Interviewer: The target is 3-ketoacyl-ACP reductase from Pseudomonadota: MTRAAVPLLREGAAIVNVASDTALWGAPRLMAYVASKGAVIAMTRSMARELGEKRIRINAIAPGLTRVEATEYVPAERHQLYENGRALSGAQQPEDVTGSVVWLLSDLSRFITGQLIPVNGGFVFN

The starting design is an antibody Fv: VH: QVQLVESGGGVVRPGRSLRLSCAASGFTFSSYDMNWVRQAPGKGLEWVAYISKGGSKKYYRDSVKGRFTISRDDSKNTLYLQMNSLRTEDTAVYYCARFPGGGMIILNGPGIPPVWGLGTTVTVSS VL: DIVMTQSPLSLSVTPGEPASISCRSSQSLQLIPFLYALDWYLQKPGHSPQLLIYLGSNRASGVPDRFSGSGSGTEYTLKISRVEAEDVGVYYCMQELYLPDTFGQGTKLEIK

Computed backbone of the complex, before any changes:
């Protein structure tokens, strides 16, 4: 009989799932993307209940449109929509998002699980 | 430009000590968990030690526990392995590595690629 | 510790033909549904290991699509649909579910 190994999960037993705020405001002409990111939100909630007994936390962030090389193809109109519609107006940079990820992976958020955190300068609310 | 460079290897007699260093550059070293992995001549990869970001958690393979100490100095972007009471079976190439995700589990977003050094050779012989 | 057992330990393949490498774990590597804490590395002669597949089936950036990973529970497979000369080296599976992380013994792939 093989002795069961004692589980020894890595420090910060926490997961961040990356959704999109397009799933919150319903971005047109992106239905497949919106649907996939909506699924990420729903799965985050379900997985939080399943993982809770292992004390594994899982949360989602919903970033807004971020100025990176990968999003340069996005039409200027959509960039402008976000930049003008945020409570914190202007372009979103990668560093505007990474702090939330680090926080949700840290012990500073140790009682937060199953949640969706929009990280979009107040473009849409949850 | 993301890089890990090991140093401190050499030829020593059994019972002696060596300290390996691993210099990190091109990424925010302090944000990631780090590992030492070794490979004896003609043999497979063998995980040796782990240290969490922040340094609060350290884990060792059983055969080195009590003899090896992993540490990090985030101000110098350097990982260390203090190897005491060396044995001939410790003879190997030692790699410094950031594993995939770097101790972060991020789903449906950009991955964090692994980084491996080129290795430093430790030979323990009489 | 979670024991990782690879088979075969050596494989000789004609260029252009498929190859398959198996890895068995002593316990389930499921992290969450459909996500498995199992990575595949290739170590080419004289080089550091390079990641091919992570978390069961996710192809690493820059890895050709002829490489694929599958499996669940305690059984995992790396497939190469058409072996090329550059694929020569030793393939390792590694579990990252529980510390200590552990590697399989390695599978040496050679060209016939």
């Amino acid at each position: 009989m093989t002795r069961a190994a004692v589980p020894l999960l890595r420090e910060g037993a926490a997961i961040v799932n990356v959704a999109s705020d397009t799933a919150l405001w319903g971005a047109p002409r992106l239905m497949a993307y919106v649907a996939s990111k909506g699924a990420v939100i729903a799965m985050t909630r379900s997985m939080a209940r399943e993982l809770g007994e292992k004390r594994i936390r899982i949360n989602a962030i919903a970033p807004g449109l971020t100025r990176v090389e990968a999003t340069e193809y996005v039409p200027a109109e959509r960039h402008q929509l976000y930049e003008n519609g945020r409570a914190l107006s202007g372009a979103q940079q990668p560093e505007d998002v990474t702090g939330s990820v680090v926080w949700l992976l840290s012990d500073l958020s140790r009682f937060i699980t199953g949640q969706l955190i929009p990280v979009n300068g107040g473009f849409v609310f949850n | 430009q993301v890089q890990l460079v090991e140093s401190g290897g050499g030829v020593v007699r059994p019972g002696r000590s060596l300290r390996l260093s691993c210099a990190a550059s091109g990424f925010t070293f302090s944000s990631y968990d780090m590992n030492w992995v070794r490979q004896a001549p003609g043999k497979g990869l063998e995980w040796v030690a782990y240290i969490s970001k922040g340094g609060s958690k350290k884990y060792y393979r059983d055969s080195v526990k009590g003899r090896f100490t992993i540490s990090r100095d985030d101000s110098k972007n350097t990982l260390y392995l203090q190897m005491n009471s060396l044995r001939t079976e410790d003879t190997a190439v030692y790699y410094c590595a950031r594993f995939p995700g770097g101790g972060m589990i991020i789903l449906n977003g950009p991955g964090i690629p692994p980084v491996w050094g080129l290795g430093t050779t430790v030979t323990v012989s009489s | 510790d979670i024991v990782m057992t690879q088979s075969p330990l050596s494989l000789s393949v004609t260029p252009g033909e498929p190859a398959s490498i198996s890895c068995r774990s002593s316990q389930s590597l499921q992290l969450i549904p459909f996500l498995y804490a199992l990575d595949w590395y290739l170590q080419k002669p004289g080089h550091s290991p390079q990641l091919l597949i992570y978390l069961g089936s996710n192809r690493a950036s820059g890895v050709p699509d002829r490489f694929s990973g599958s499996g669940s529970g305690t059984e995992y497979t790396l497939k190469i649909s058409r072996v090329e000369a550059e694929d020569v080296g030793v393939y390792y599976c590694m579990q990252e579910l529980y510390l200590p992380d552990t590697f399989g013994q390695g599978t040496k792939l050679e060209i016939k």

How does it sit?

Designer: Everything said here about structure and binding comes from computational prediction, not measurement. Numbering runs sequentially along each chain, and residues without a VH or VL label are the target's.

CDR-H3 lies along a target strand, pairing its backbone with V16 and V18. VH I105 and VH L107 rest against I15, while VH M104 and VH I106 meet the helical residues L105 and V101. VL I32 touches I15, M47 and L51, and CDR-L3 meets a target loop, where VL D101 forms a salt bridge with R10. This design is our first reference.

Interviewer: Should VL L99D be avoided?

Designer: Yes, predicted binding drops sharply. This CDR-L3 leucine only grazes R10. Aspartate forms a salt bridge with R3 and touches P7, but the pose shifts and VL Y98 loses L8. Even new backbone bonds between CDR-H3 and A14 apparently cannot compensate.

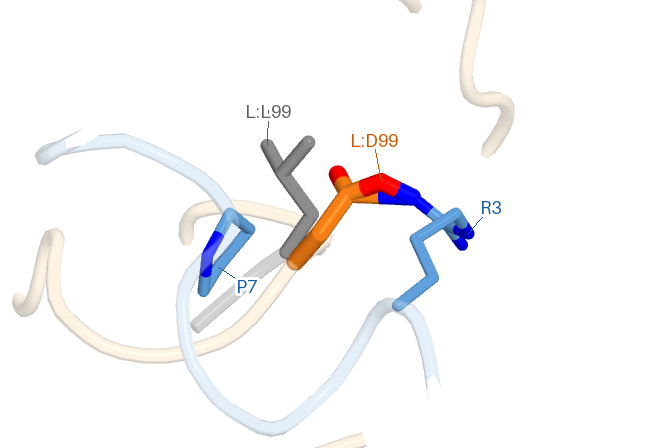
VL L99D near target R3 and P7, with the old binder laid onto the new pose, the old side chain gray, the new one orange and target residues blue. In every panel, a dashed line is a polar contact in that particular model; the description keeps to bonds found in a majority of the models.

Interviewer: Would you expect VH Y59K with VH I106L to help engage the target?

Designer: No, they should hinder it severely. In the reference, VH Y59 in CDR-H2 has no stable contact, and VH I106 lies against V101. The mutant cannot be placed reliably, and neither substitution can be blamed alone.

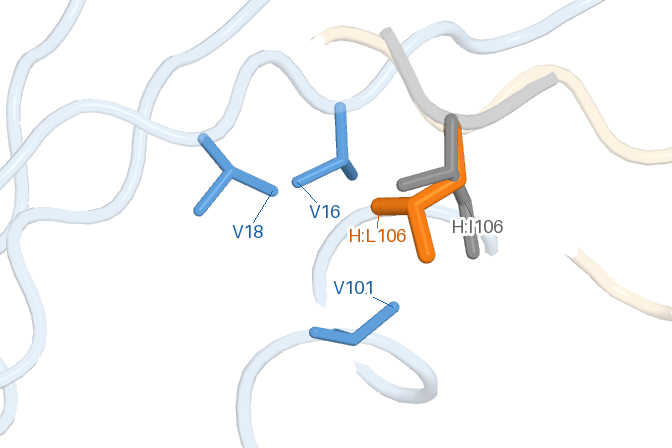
VH I106L with target V16, V18 and V101.

Interviewer: Is VH S56N with VH N108L likely to strengthen binding?

Designer: No, it probably weakens it greatly. VH S56 in CDR-H2 makes no lasting contact, but VH N108 in CDR-H3 hydrogen-bonds with N17 and K37 and touches V40. No dependable pose emerges. Losing the asparagine's polar amide may matter, though the pairing leaves that open.

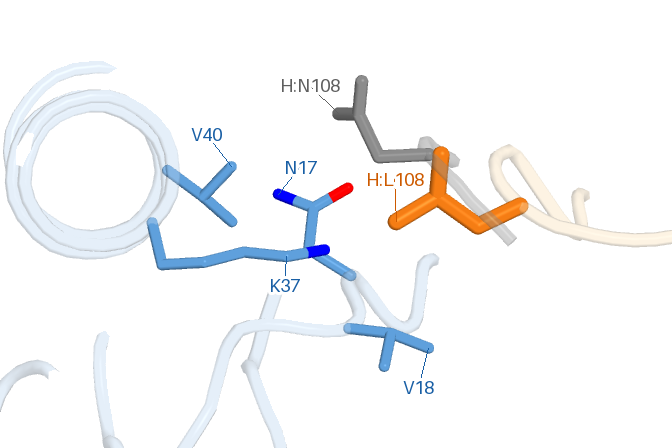
VH N108L with target N17, V18, K37 and V40.

Interviewer: Should VH K57T be avoided?

Designer: Yes, modelled binding drops. The CDR-H2 lysine just reaches E11, whereas threonine makes no consistent contact. A long, positive side chain plausibly offers the glutamate an attraction that a short, neutral one cannot.

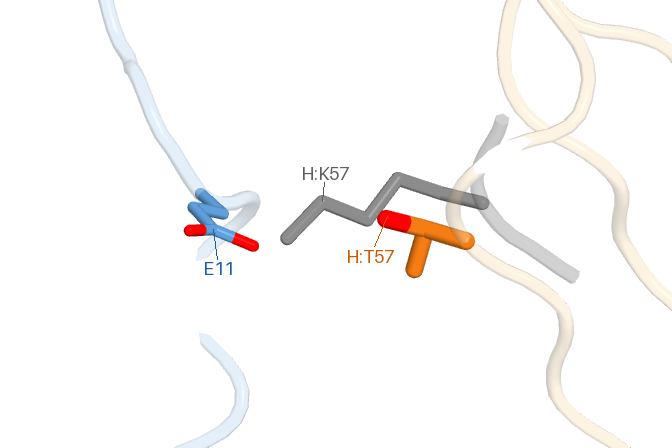
VH K57T with target E11.

Interviewer: Would you expect VL I32S to help?

Designer: Yes, it should, and this mutant becomes the reference. Of the CDR-L1 isoleucine's partners, I15, M47 and L51, serine keeps only M47. However, VL L31 now reaches I15, and VL I2 and VL Q27 meet P7. The smaller residue may let its neighbours settle better.

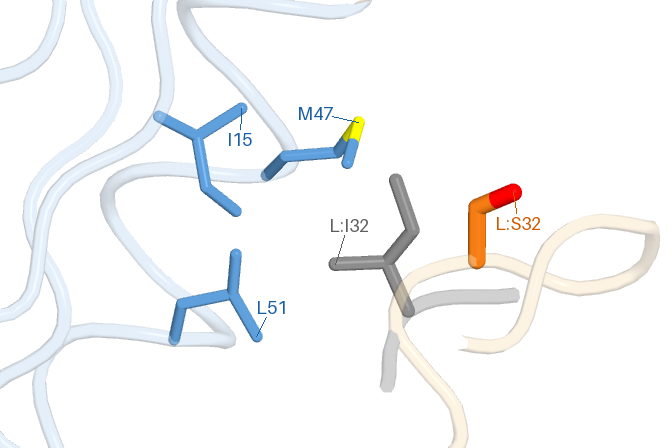
VL I32S with target I15, M47 and L51.

Interviewer: Is VH G101V likely to strengthen binding?

Designer: No, it probably weakens it substantially. Neither residue at this CDR-H3 position holds a target contact, yet the pose moves. Backbone bonds to A14 appear, while VL Q27 loses P7 and VL L31 loses I15. Glycine may permit a loop shape that branched valine resists.

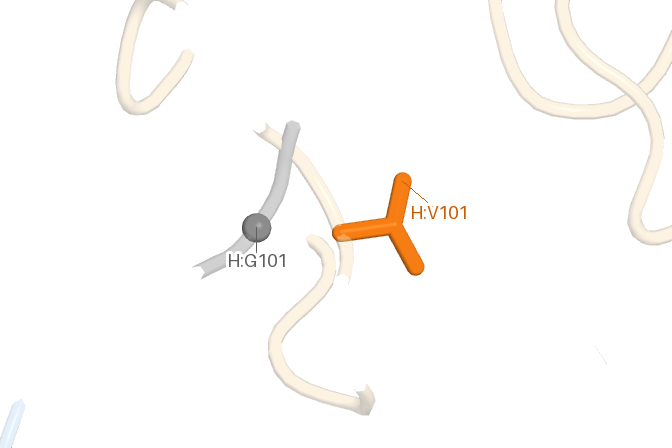
VH G101V, with the old binder laid onto the new pose and no target residue near enough to draw.

Interviewer: Should VH L107N be avoided?

Designer: Yes, computed binding falls steeply. The leucine lies against I15 and N17 while its backbone pairs with V16 and V18. With asparagine, the binder finds no convincing placement. The strand pairing seems to need hydrophobic support from this side chain.

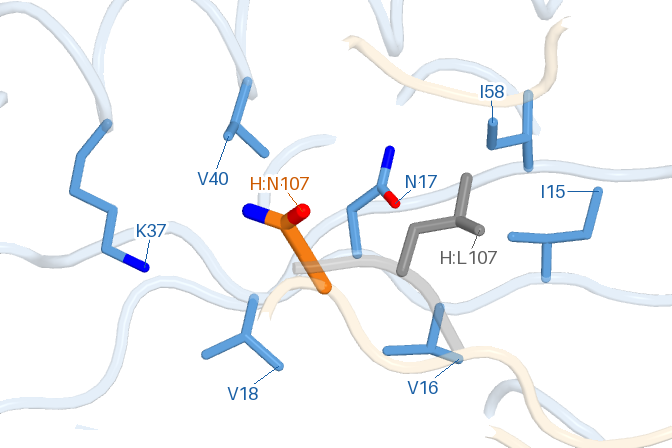
VH L107N with target residues including I15, V16, N17 and V18.

Interviewer: Would you expect VH I106R with VH L107H to aid engagement?

Designer: No, they should impair it badly. The original pair covers V101 and the strand around I15, and the mutant has no trustworthy pose. Charged or polar groups probably suit this greasy surface poorly, although their separate effects are unknown.

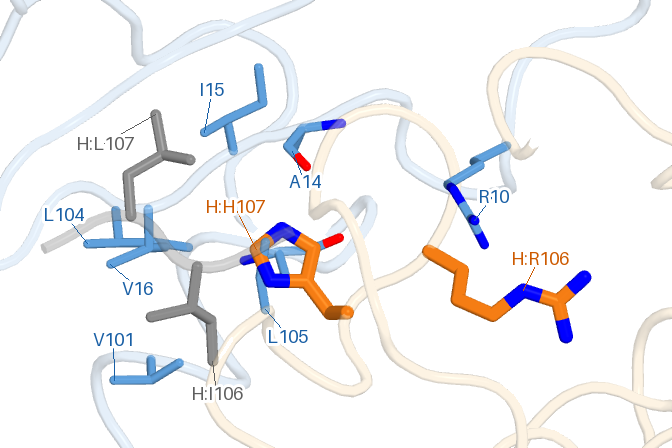
VH I106R and VH L107H laid onto the reference pose, near target I15, V16, V101 and L105.

Interviewer: Is VH G109Y likely to strengthen binding?

Designer: No, it probably weakens it. This CDR-H3 glycine only brushes V18. Tyrosine makes fuller contact there, but VL L31 loses I15. The added bulk may disturb the fit elsewhere.

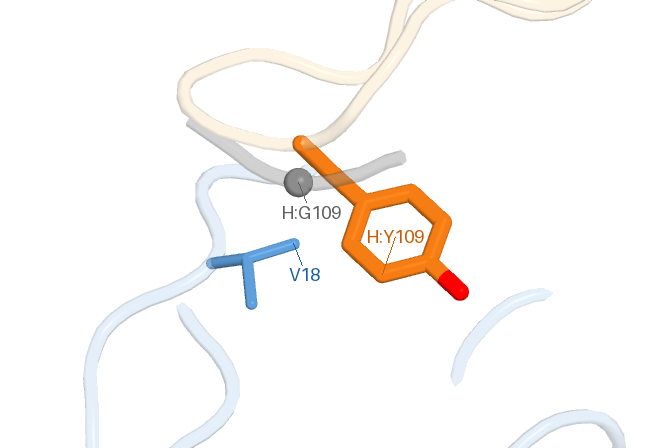
VH G109Y with target V18.

Interviewer: Should VH G103D with VH I106W be avoided?

Designer: Yes, predicted binding is far poorer. In the reference CDR-H3, VH G103 skims R10 and VH I106 meets V101. The mutant's pose is too uncertain to read contacts from. Crowding by tryptophan or the loss of glycine's flexibility could be responsible.

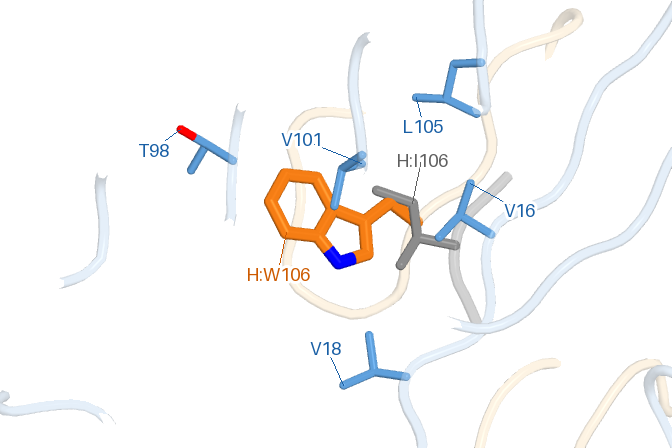
VH I106W with target V16, V18, T98, V101 and L105.

Interviewer: Would you expect VH I105W to help?

Designer: Yes, it should help, and it joins VL I32S in the reference. Tryptophan keeps isoleucine's contact with I15 and backbone bond to V16, adding contact with A13 and a backbone bond to A14. VH G103 also pairs with A14, and salt bridges link VH D33 to R10 and VH K57 to E11, though VL L31 leaves I15. The broad ring may seat the loop more fully along the strand.

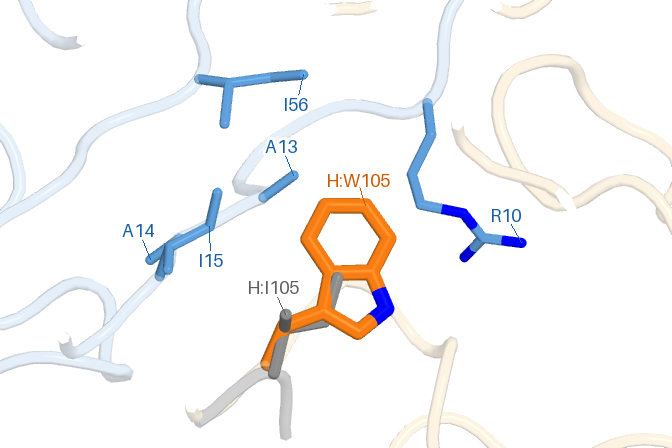
VH I105W with target R10, A13, A14, I15 and I56.

Interviewer: Is VH D33E with VL A37L likely to strengthen binding?

Designer: Yes, likely, and both enter the reference. In CDR-H1, the longer glutamate keeps the salt bridge to R10 and also lies against it. VL position 37, in CDR-L1, has no steady contact before or after, but nearby VL L31 gains K54 and I56, and VL F34 gains M43. Meanwhile, VL L97 loses K54 and its backbone bond to R10, and VL Y98 loses L8. The new leucine may reshape CDR-L1, but the credit cannot be divided.

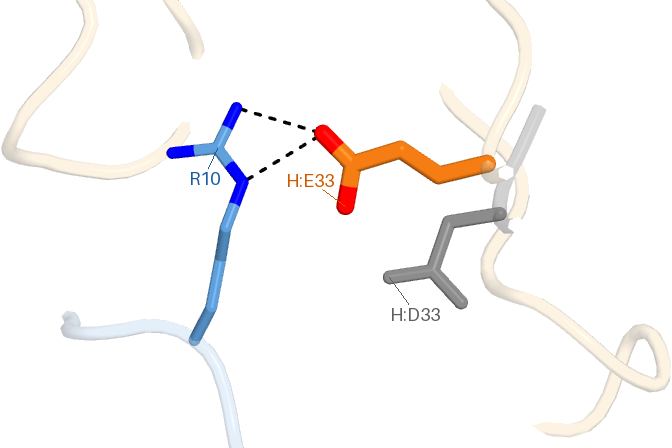
VH D33E with target R10.

Interviewer: Should VH W105Y be avoided?

Designer: Yes, binding is expected to drop. Tyrosine retains the backbone bonds to A14 and V16 and the contact with I15, but misses A13. Its smaller ring apparently covers too little of this surface.

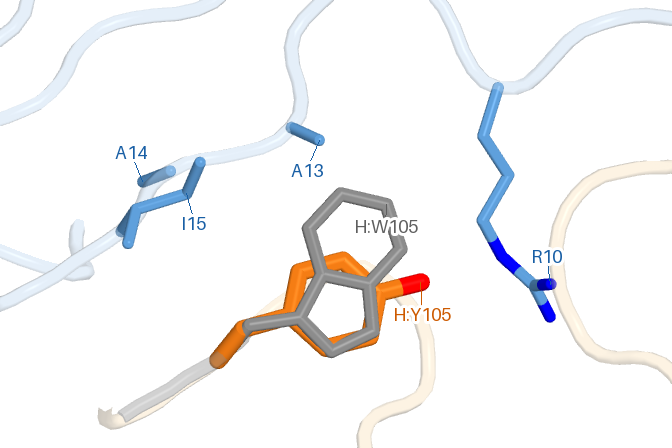
VH W105Y with target R10, A13, A14 and I15.

Interviewer: Would you expect VH E33F with VL L35I to help?

Designer: No, they should hinder engagement. Phenylalanine gives up the salt bridge and only grazes R10 and E11, while the CDR-L1 substitution trades I15 for M47. VH I106 also loses L105, though VH K53 and VH N108 gain contacts. The missing charge pair is a plausible cause, but it is not isolated.

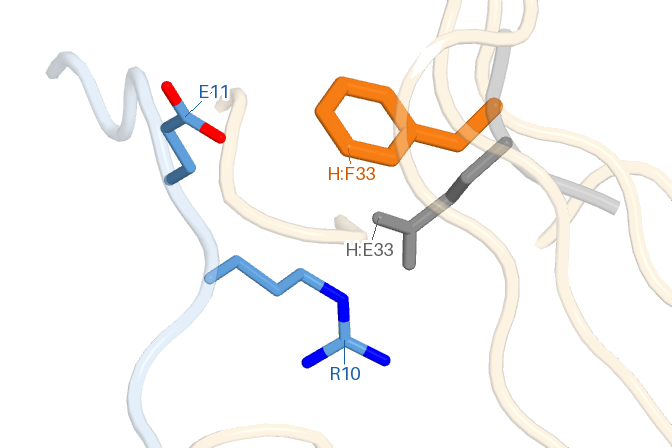
VH E33F with target R10 and E11.

Interviewer: Is VL L31F likely to strengthen binding?

Designer: No, it probably weakens it. At this CDR-L1 position, leucine and phenylalanine both touch L51, K54 and I56, so the contacts do not explain the difference.

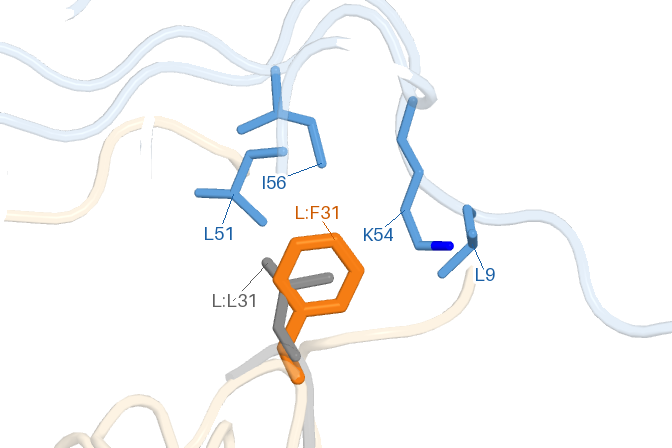
VL L31F with target L9, L51, K54 and I56.

Interviewer: Should VH W105I be avoided?

Designer: Yes, modelled binding drops. Returning to isoleucine preserves the backbone bonds and the I15 contact, but A13 is lost and VH E33 no longer nestles against R10. As with tyrosine, this suggests that tryptophan contributes something beyond strand pairing.

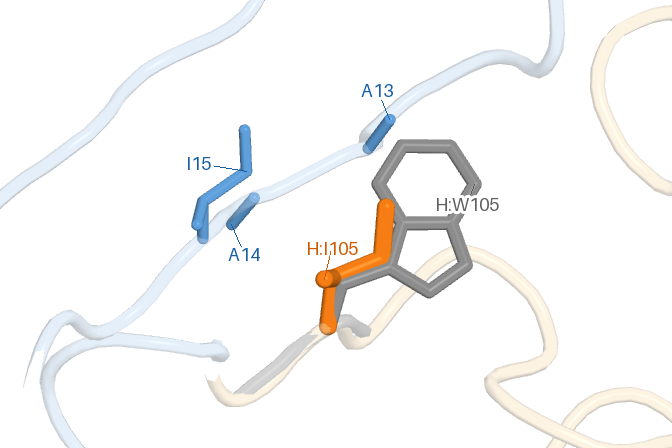
VH W105I with target A13, A14 and I15.

Interviewer: Which design comes out best overall?

Designer: The one combining VH D33E, VH I105W, VL I32S and VL A37L. It is predicted to bind far better than the start, with a confidently modelled interface.

Its sequence is: VH: QVQLVESGGGVVRPGRSLRLSCAASGFTFSSYEMNWVRQAPGKGLEWVAYISKGGSKKYYRDSVKGRFTISRDDSKNTLYLQMNSLRTEDTAVYYCARFPGGGMWILNGPGIPPVWGLGTTVTVSS VL: DIVMTQSPLSLSVTPGEPASISCRSSQSLQLSPFLYLLDWYLQKPGHSPQLLIYLGSNRASGVPDRFSGSGSGTEYTLKISRVEAEDVGVYYCMQELYLPDTFGQGTKLEIK

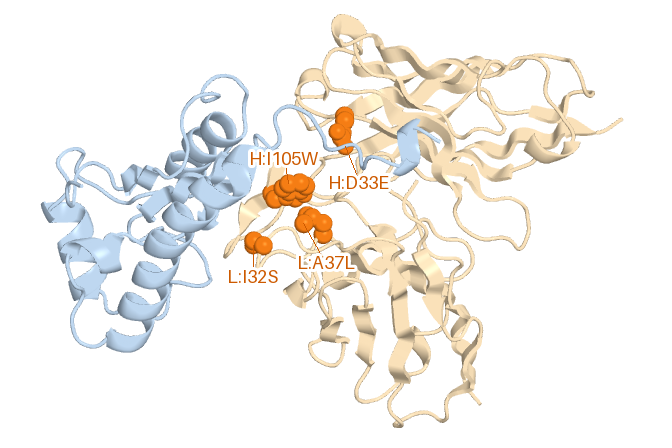
The whole final complex, with the target pale blue, the binder pale orange and side chains that differ from the start as orange spheres.

Interviewer: What does this target want from a binder?

Designer: The predictions favor a CDR-H3 whose backbone pairs with the strand from A14 to V18, supported by hydrophobic side chains. That means tryptophan at VH 105 over A13 and I15, isoleucine at VH 106 against V101 and L105, and leucine at VH 107, with polar VH N108 bonding to N17.

At the target loop they favor complementary charges, with VH E33 and VL D101 facing R10 and VH K57 facing E11. In CDR-L1 they prefer leucine at VL 31 against L51, K54 and I56, and a small serine at VL 32.

They disfavor asparagine at VH 107, aspartate at VL 99, smaller side chains at VH 105, and bulk in place of the glycines at VH 101 and VH 109. Replacing VH I106 or VH N108 also looks risky, though that evidence comes only from paired substitutions.